The target was a pyridoxamine 5'-phosphate oxidase N-terminal domain-containing protein from the Terrabacteria group.

Target sequence: MIDPTKPKDAHAEERLRTDQIAWIGTVRPDGRPHLVPIWFLWEGESVLFFSKEDQKIRNLTHNPRATLSLDDTKFGGDVVLMEAEAELLARPSAEVVPPAYFEKYAAGIEGLGMTPEEMTATYRQAVRLRPTRFVSW

Starting nanobody, numbered sequentially along the chain: EVQLQESGGGLVQAGGSLRLSCAASGSILSFFNVGWYRQAPGKQREVVAVITSSGSINYVDSVKGRFTISRDNAKNTVYLQMNSLKPEDTAVYYCNVKFVPLGLLEEWGKGTLVTVSS

Backbone model:
């Protein structure tokens, strides 16, 4: 998977820790692709994100296969992609969220006009993406 | 929660101008994509102009060159400057905010009426 002793993988992992926006690709029941932005936390071996029960969650209920790409590609020259299997966690976001998530998104949560508690109450579905393949350059 | 208040509507003669304002409370408006929409009697609500959180601006073709959307972050307000108004611009104008990265968060203002007489 990611090997932090390789410079390219170390760079990809640093971007996973610090970048604010990723795009998640999911598949609708009829096979049409769906692609939307998310906030996310890299947990060292997996990605954690929180959501409302919307189209991406309905898609993942039927098909746990997902793709993820970091938003900023530096004009196509600095890309982090993964293929992943999603786990829709049974425990609500408030019981799962690590302090590091709030640290990463403090300004964004405040900008939305929410407390951390309101944010996790609004976006109650926690999802863990377990990477099956990484591609970076 | 985001609370939105539109103002600046009214009655104006064709060829005239109005400036609509959308003031927000409870949030920082620059974190949202902010749009102006309008709904004429008997018609569906349609997008007029959008300013994204990154500052990108888009207009529906029928208002291009006549309307200008702008944002004043210090006042937490988005404006729609409407010039060269036409009777077909008559509608209730709504402010809308959207935030997507967690799942759609969307709020609407109550609307402000613009009437353009010939």
């Amino acid at each position: 998977m990611i090997d932090p002793t390789k410079p390219k993988d170390a760079h990809a992992e640093e971007r996973l820790r610090t970048d604010q926006i990723a795009w998640i690709g999911t598949v609708r029941p009829d096979g049409r692709p769906h692609l939307v932005p998310i906030w996310f936390l890299w947990e060292g071996e997996s990605v954690l994100f929180f959501s409302k029960e919307d189209q991406k969650i309905r898609n993942l209920t039927h098909n746990p296969r997902a793709t993820l790409s970091l938003d900023d590609t530096k004009f196509g020259g600095d890309v982090v992609l993964m293929e992943a299997e999603a786990e829709l966690l049974a425990r609500p976001s408030a019981e799962v969220v690590p302090p590091a998530y709030f640290e990463k998104y403090a300004a964004g949560i405040e900008g939305l006009g929410m407390t951390p508690e309101e944010m996790t109450a609004t976006y109650r579905q926690a999802v863990r993406l377990r990477p099956t393949r990484f591609v970076s350059w | 929660e985001v609370q939105l208040q539109e103002s600046g509507g009214g009655l104006v003669q064709a060829g005239g101008s109005l400036r609509l304002s959308c003031a927000a409370s409870g949030s920082i408006l620059s974190f949202f994509n902010v749009g102006w929409y309008r709904q004429a009697p008997g018609k569906q609500r349609e997008v007029v102009a959008v300013i994204t959180s990154s500052g990108s601006i888009n207009y529906v073709d029928s208002v291009k060159g006549r309307f200008t959307i702008s944002r004043d972050n210090a006042k937490n307000t988005v404006y729609l400057q409407m010039n060269s108004l036409k009777p077909e611009d008559t509608a209730v104008y709504y402010c809308n905010v959207k935030f997507v990265p967690l799942g759609l968060l969307e709020e609407w203002g109550k609307g402000t009426l613009v009437t353009v007489s010939s």

All structures and effects on binding described here were computed, and none was measured.

The first design combined F31W in CDR1 with G103D in CDR3. The binder's F31 had rested on the target's helical A107, G108 and G111, while its G103 only grazed target K52, D54, K56 and Y123. This binder was predicted to bind far more weakly than the parent, here the starting nanobody. No reliable complex emerged, so neither substitution could be singled out, and both were dropped.

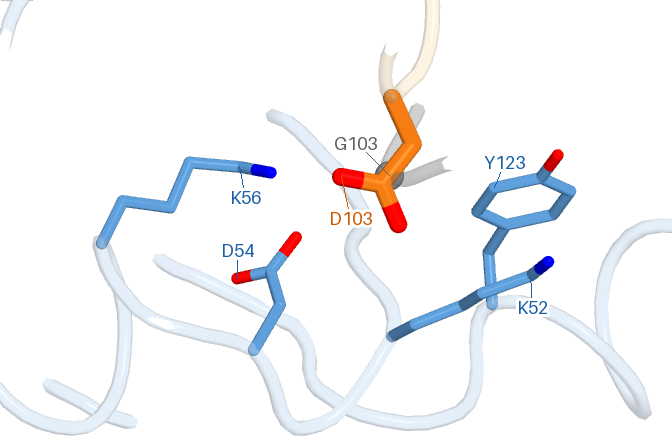
G103D near target K52, D54, K56 and Y123, with the old residue in gray, the new side chain in orange and the target's residues in blue. The close-ups each come from a single predicted structure, whose polar contacts are dashed; the text counts only contacts that most of the models share.

The next design made S27G in CDR1, where the serine had brushed target G111, L112 and G113. The prediction was that this would improve binding, and the design became the parent. Glycine made the same faint contacts, and the binder's P101 lost a backbone hydrogen bond to target W39, so the contacts did not explain the gain. Extra backbone freedom may have helped CDR1 settle.

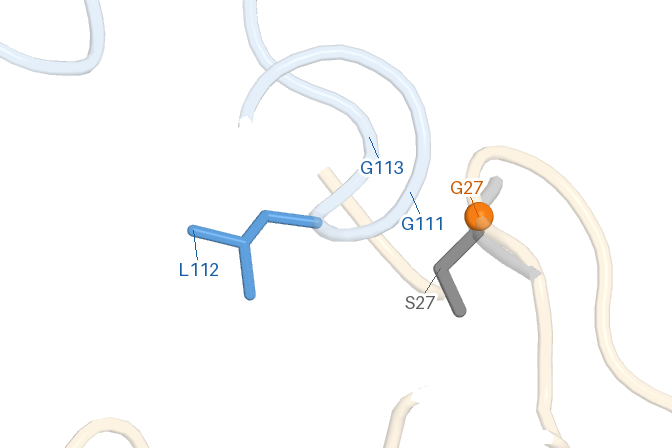
S27G beside target G111, L112 and G113.

L102I altered a CDR3 leucine that had packed against target W39 and Y123 and shared a backbone hydrogen bond with target K52. Predicted binding worsened, and leucine stayed. Isoleucine still reached both aromatic rings but lost the bond to K52. Since the two side chains are equally large and similarly hydrophobic, shape was the likely cause: isoleucine branches next to the backbone and may have fitted this site less comfortably.

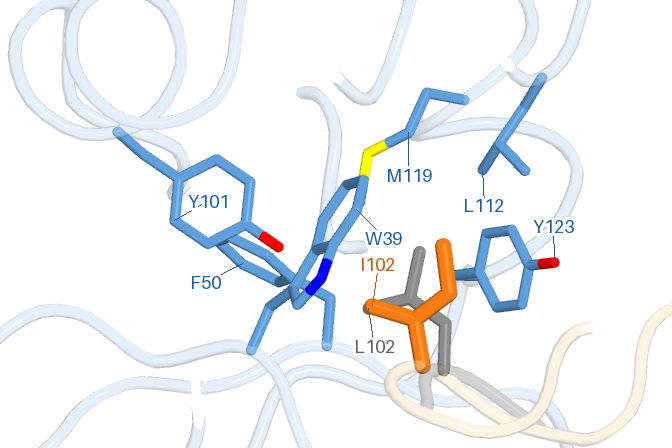
L102I among target W39, F50, Y101, L112, M119 and Y123.

I28T and F31W were then made together in CDR1. The binder's I28 had lain against target G111 with a hydrogen bond between their backbones, and its F31 had covered target G108 and G111. In silico, the pair raised affinity, and both were carried forward. Threonine kept the contacts of isoleucine, while tryptophan also reached target A107. A helix face of alanine and glycines leaves room for a broad, flat ring, which plausibly suited tryptophan, although the two substitutions could not be credited separately.

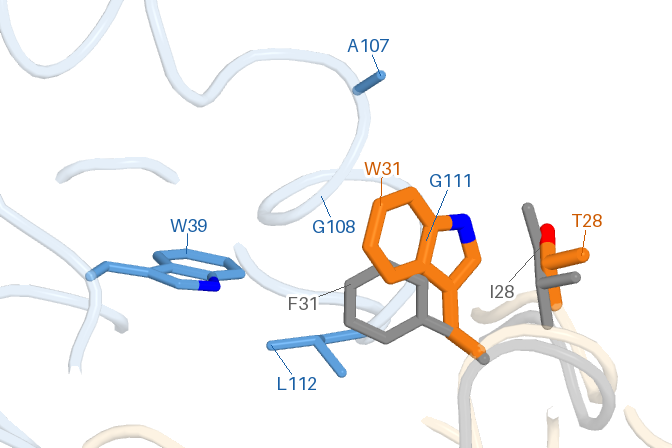
F31W and I28T with target W39, A107, G108, G111 and L112.

F32G removed the CDR1 ring that had packed against target L112. This binder was expected to bind much more weakly than the parent and was discarded. The model could not place it on the target with confidence. Glycine presumably left L112 without its hydrophobic cover, and it may also have loosened the CDR1 loop.

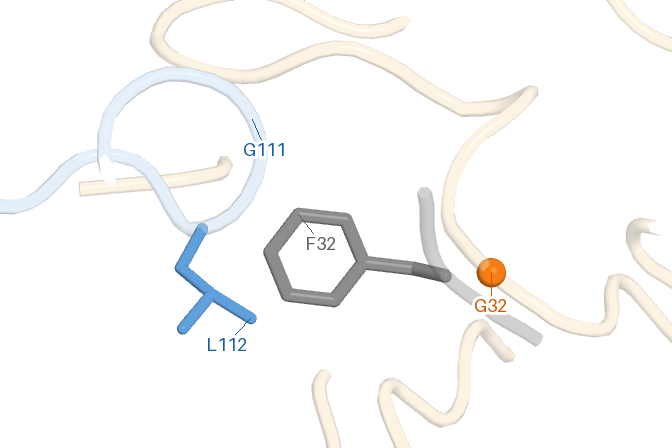
F32G next to target G111 and L112.

Another design paired G26K in CDR1 with F99I in CDR3. The binder's G26 had hardly met target G113, whereas its F99 had packed against target W39 and L112. By the prediction, these substitutions would severely compromise binding, and neither was kept. There was no trustworthy pose to inspect. Losing an aromatic partner for W39 was a plausible cause, but the long, charged lysine could also have contributed.

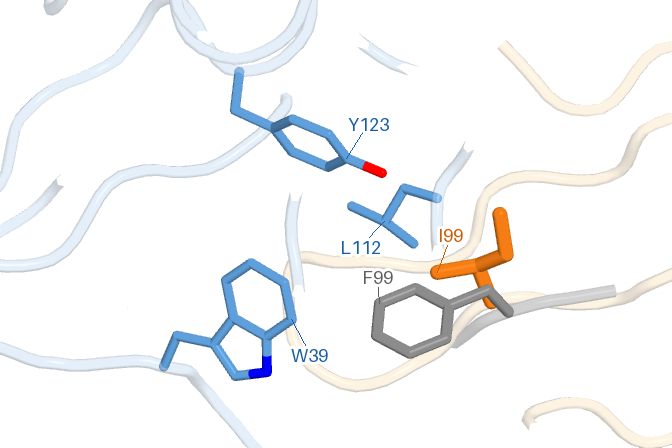
F99I with target W39, L112 and Y123.

F32I in CDR1 came with L104M in CDR3. The binder's F32 had leaned on target L112, and the backbone of its L104 had formed a hydrogen bond to target K52. Modelled binding worsened sharply, so the parent stood. Again no dependable complex formed. Taken with F32G, this hinted that position 32 needed a ring and that hydrophobicity alone was insufficient, though the methionine left that reading uncertain.

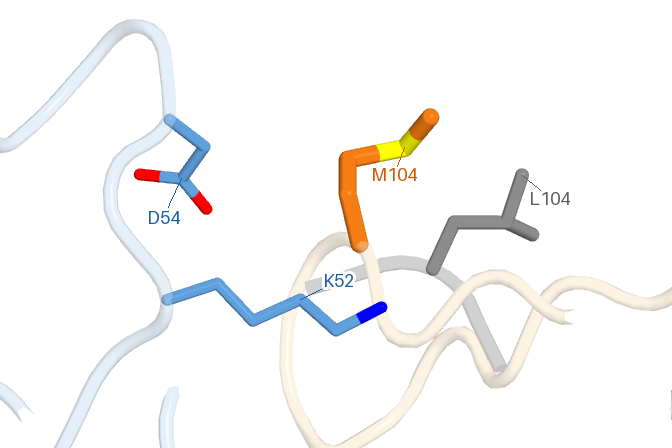
L104M near target K52 and D54.

G103D was next made alone, replacing a CDR3 glycine whose backbone had formed a hydrogen bond to target Y123. In silico, it raised affinity, and this design became the parent. The aspartate made a salt bridge with target K56, hydrogen-bonded to target S51 and the K52 backbone, and packed against K52 and Y123. The binder's L102 gained a backbone hydrogen bond to Y123, while L102 and L104 lost their bonds to K52 and L105 left target M114.

A short acidic side chain apparently suited this polar site enough to outweigh those losses and the like charge of nearby target D54. The new parent contained both substitutions from the first design, now alongside S27G and I28T. Their effect may have depended on that CDR1 background, but the contacts did not show how.

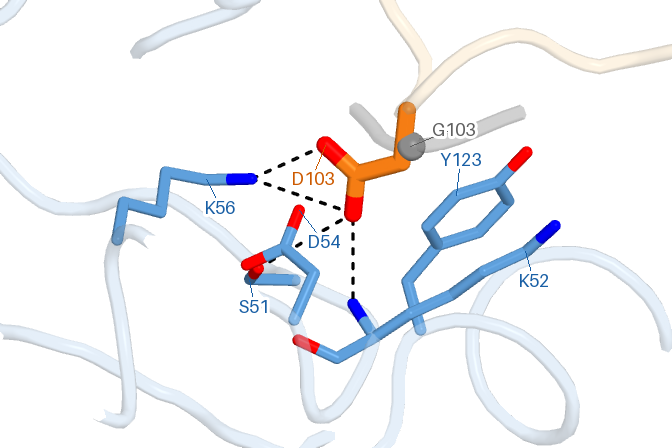
G103D among target S51, K52, D54, K56 and Y123.

V100A and L102A shortened two CDR3 side chains. The binder's V100 had sat on the strand residue P37 of the target, and its L102 had packed against target W39 and Y123, with a backbone hydrogen bond to the latter. This binder was predicted to bind far more weakly than the parent and was set aside. It had no credible pose. Alanines probably left too little hydrophobic surface to seat CDR3, though the share of each was unknown.

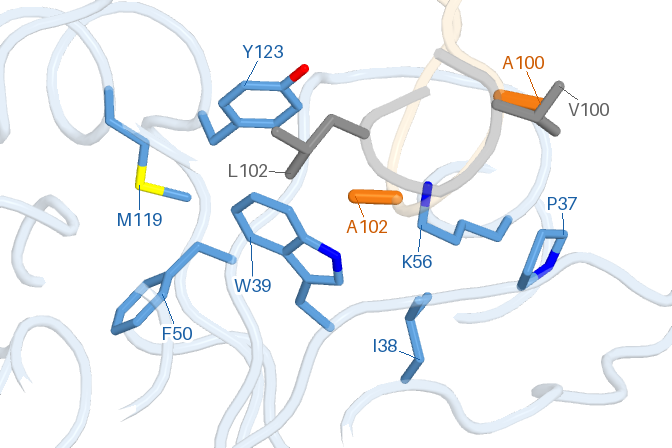
L102A and V100A with target P37, I38, W39, F50, K56, M119 and Y123.

The following design joined G26N in CDR1 to F99Y in CDR3. The binder's G26 had skimmed target G113, and its F99 had lain against target W39 and L112. The model indicated that the pair would improve binding, and both entered the parent. Asparagine remained at the fringe, scarcely in contact with G113. Tyrosine preserved the ring's packing and added a hydrogen bond to W39, which made it the likelier contributor, although this design alone could not establish that.

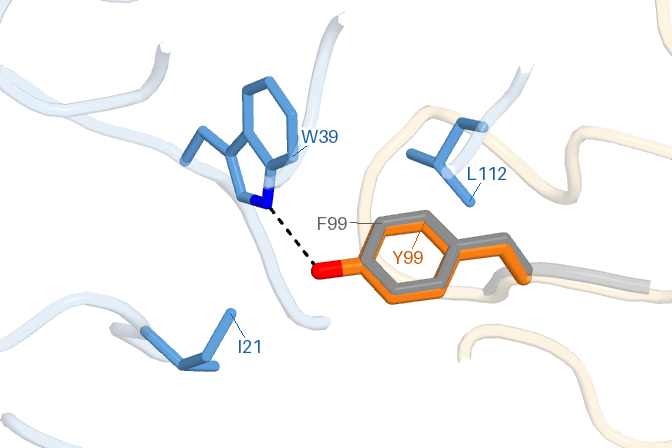
F99Y beside target I21, W39 and L112.

Y99D then replaced that CDR3 tyrosine, with its packing on target W39 and L112 and its hydrogen bond to W39. Computed binding worsened greatly, and tyrosine was retained. No convincing complex was found. Aspartate can accept hydrogen bonds, but it is short and charged and probably could not fill a hydrophobic site. Together with the design containing F99I, this pointed to a need for an aromatic ring.

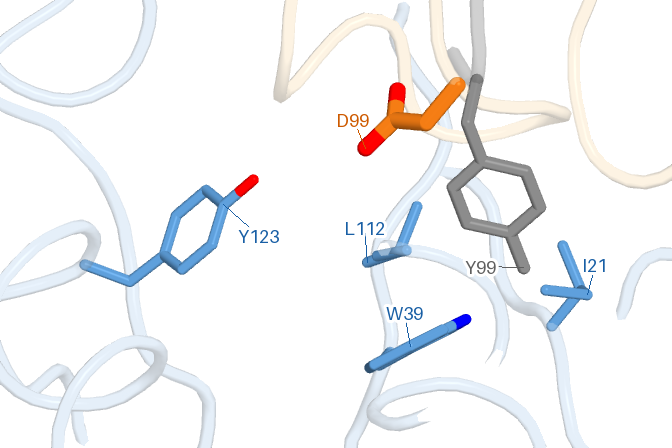
Y99D with target I21, W39, L112 and Y123.

N26G restored the original CDR1 glycine in place of an asparagine that had only brushed target G113. In silico, affinity was essentially unaltered, so the parent kept N26. Glycine made the same marginal contact. Because this design retained Y99, it showed that the earlier predicted gain from G26N and F99Y was attributable to the tyrosine.

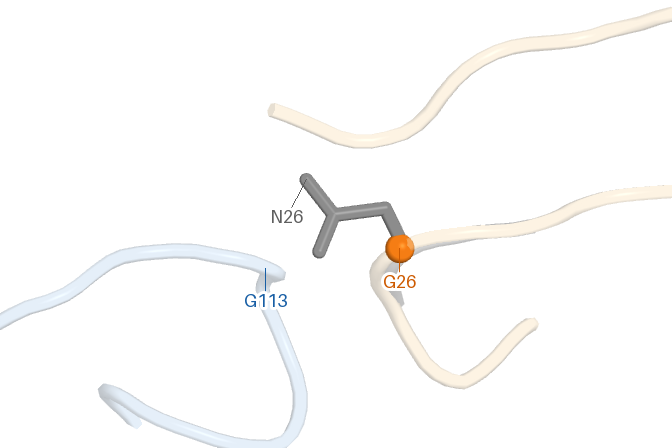
N26G near target G113.

L102S put a small polar residue in place of the CDR3 leucine that had packed on target W39 and Y123 and bonded to Y123 through its backbone. This binder was computed to bind much more weakly than the parent and was not pursued. Serine kept the Y123 contacts and formed hydrogen bonds with the backbones of target P37 and W39, and the binder's L104 regained its bond to target K52. The packing against W39 was gone, however. The added hydrogen bonds apparently could not replace a well-fitted hydrophobic side chain.

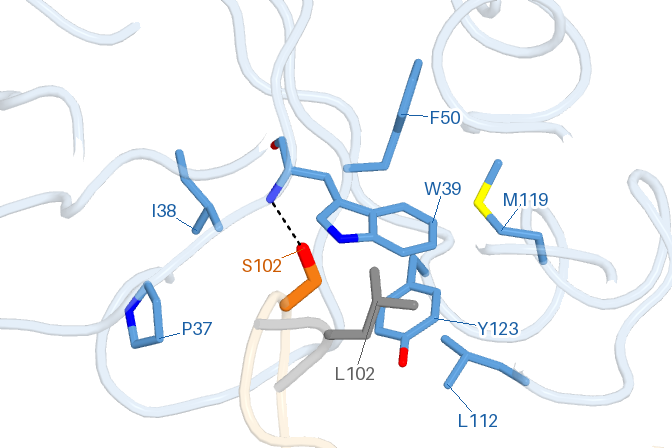
L102S among target P37, I38, W39, F50, L112, M119 and Y123.

P101A and D103G were combined in CDR3. The binder's P101 had nestled against target I21, P37 and I38, while its D103 had bridged to target K56, hydrogen-bonded to S51 and K52, and packed on K52 and Y123. The pair was expected to compromise binding, and the parent was unchanged. Alanine kept only the P37 packing and gained a backbone hydrogen bond to target W39. Glycine lost the salt bridge and hydrogen bonds and merely grazed the site. The binder's L104 again bonded to K52, but L102 lost its bond to Y123. Undoing G103D could have accounted for the decline, so the cost of losing proline remained unclear.

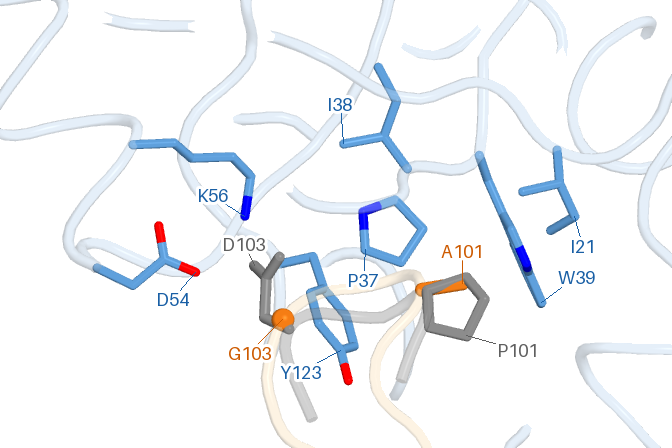
D103G and P101A with target I21, P37, I38, W39, D54, K56 and Y123.

P101A was also paired with W31V in CDR1. The binder's W31 had spread across target A107, G108, G111 and L112, and its P101 had packed on target I21, P37 and I38. Predicted binding worsened by a wide margin, and neither substitution was adopted. Valine barely reached G111, and alanine shifted onto target W39. The binder's Y99 lost its packing and hydrogen bond with W39, and its E1 lost a backbone bond to target G113. New contacts from binder L102 to target M119 and from binder L104 to target P37 did not compensate. The smaller side chains seemed to let the interface slip, though neither could be blamed alone.

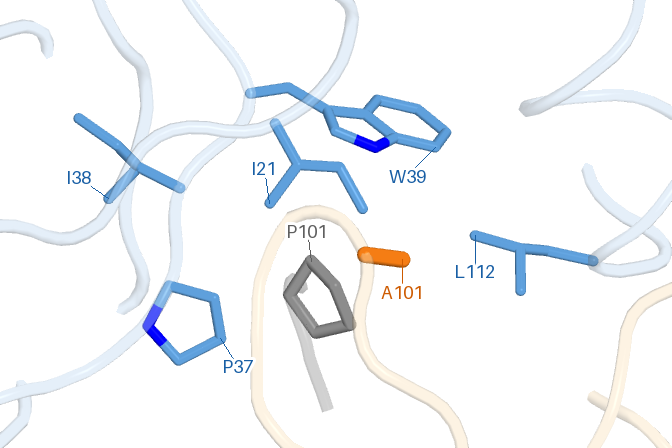
P101A near target I21, P37, I38, W39 and L112.

F32T in CDR1 was combined with L102D in CDR3. The binder's F32 had covered target L112, and its L102 had packed on target W39 and Y123 with a backbone hydrogen bond to Y123. In silico, the pair lowered affinity drastically and was discarded. The binder had no well-defined position on the target. Both substitutions put polar groups against hydrophobic surfaces, and earlier results at each position suggested that either could have been damaging.

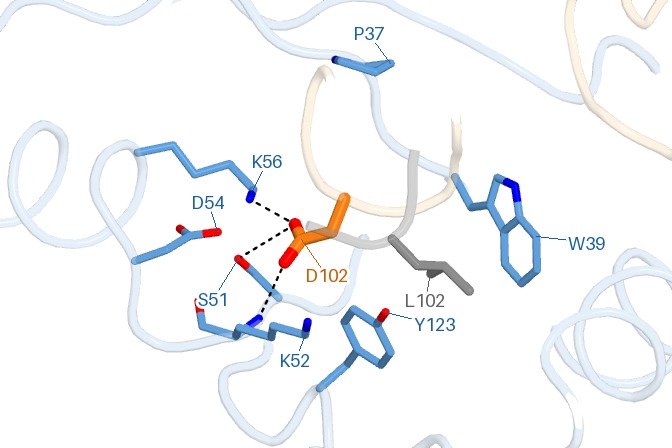
L102D with target P37, W39, S51, K52, D54, K56 and Y123.

D103Y exchanged the CDR3 aspartate that had formed the salt bridge to target K56, hydrogen-bonded to target S51 and the K52 backbone, and packed on K52 and Y123. This binder was predicted to bind far more weakly than the parent, so aspartate remained. Tyrosine packed only against target D54, and the binder's P101 lost contact with target I38. The bulky, neutral ring probably could not enter the polar site and displaced part of CDR3. Relieving the like-charge contact with D54 was evidently a poor trade.

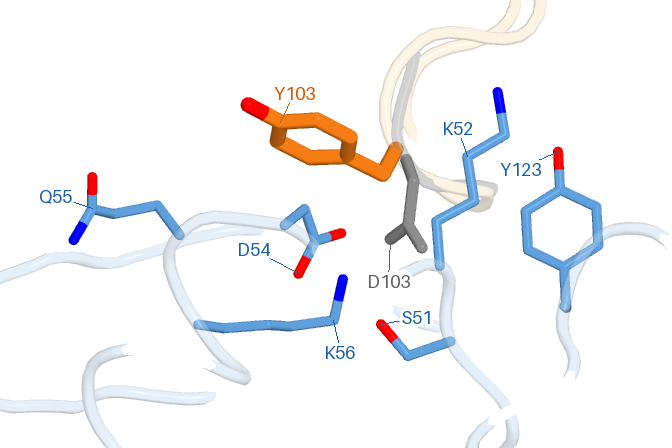
D103Y among target S51, K52, D54, Q55, K56 and Y123.

The best design overall was the one that introduced G26N and F99Y, and it also carried S27G, I28T, F31W and G103D. It was predicted to bind far more strongly than the starting nanobody, with a confidently modelled interface.

Its sequence: EVQLQESGGGLVQAGGSLRLSCAASNGTLSWFNVGWYRQAPGKQREVVAVITSSGSINYVDSVKGRFTISRDNAKNTVYLQMNSLKPEDTAVYYCNVKYVPLDLLEEWGKGTLVTVSS

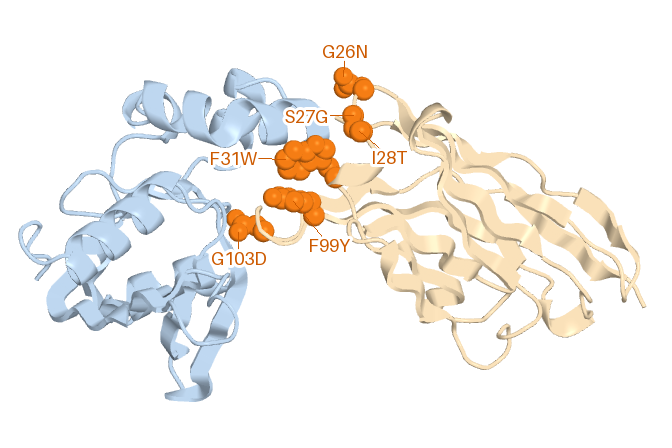
The whole final complex, with the target in pale blue, the binder in pale orange and the side chains that differ from the start as orange spheres.

For this target, the predictions favored a CDR3 with a hydrophobic core and an acidic anchor beside it. Binder position 99 did best with tyrosine, whose ring packed on target W39 and L112 and which also hydrogen-bonded to W39. Position 102 preferred leucine against target W39 and Y123, with even isoleucine falling short. Position 103 preferred aspartate, facing target K56, S51 and the K52 backbone. The binder's V100 and P101 covered the target around P37, though they were only replaced alongside other substitutions.

In CDR1, the predictions favored aromatic cover for the target helix, with phenylalanine at 32 on L112 and tryptophan at 31 across A107, G108, G111 and L112. Tryptophan's advantage was seen only together with T28, whose backbone bonded to target G111. Glycine was preferred to serine at 27, and glycine or asparagine served equally at 26. The predictions argued against shrinking the hydrophobic side chains at 31, 32, 99 and 102, placing charge at 99, making 102 polar, or putting a bulky ring at 103. Added hydrogen bonds accompanied predicted gains when the core packing was preserved, but did not make up for its loss.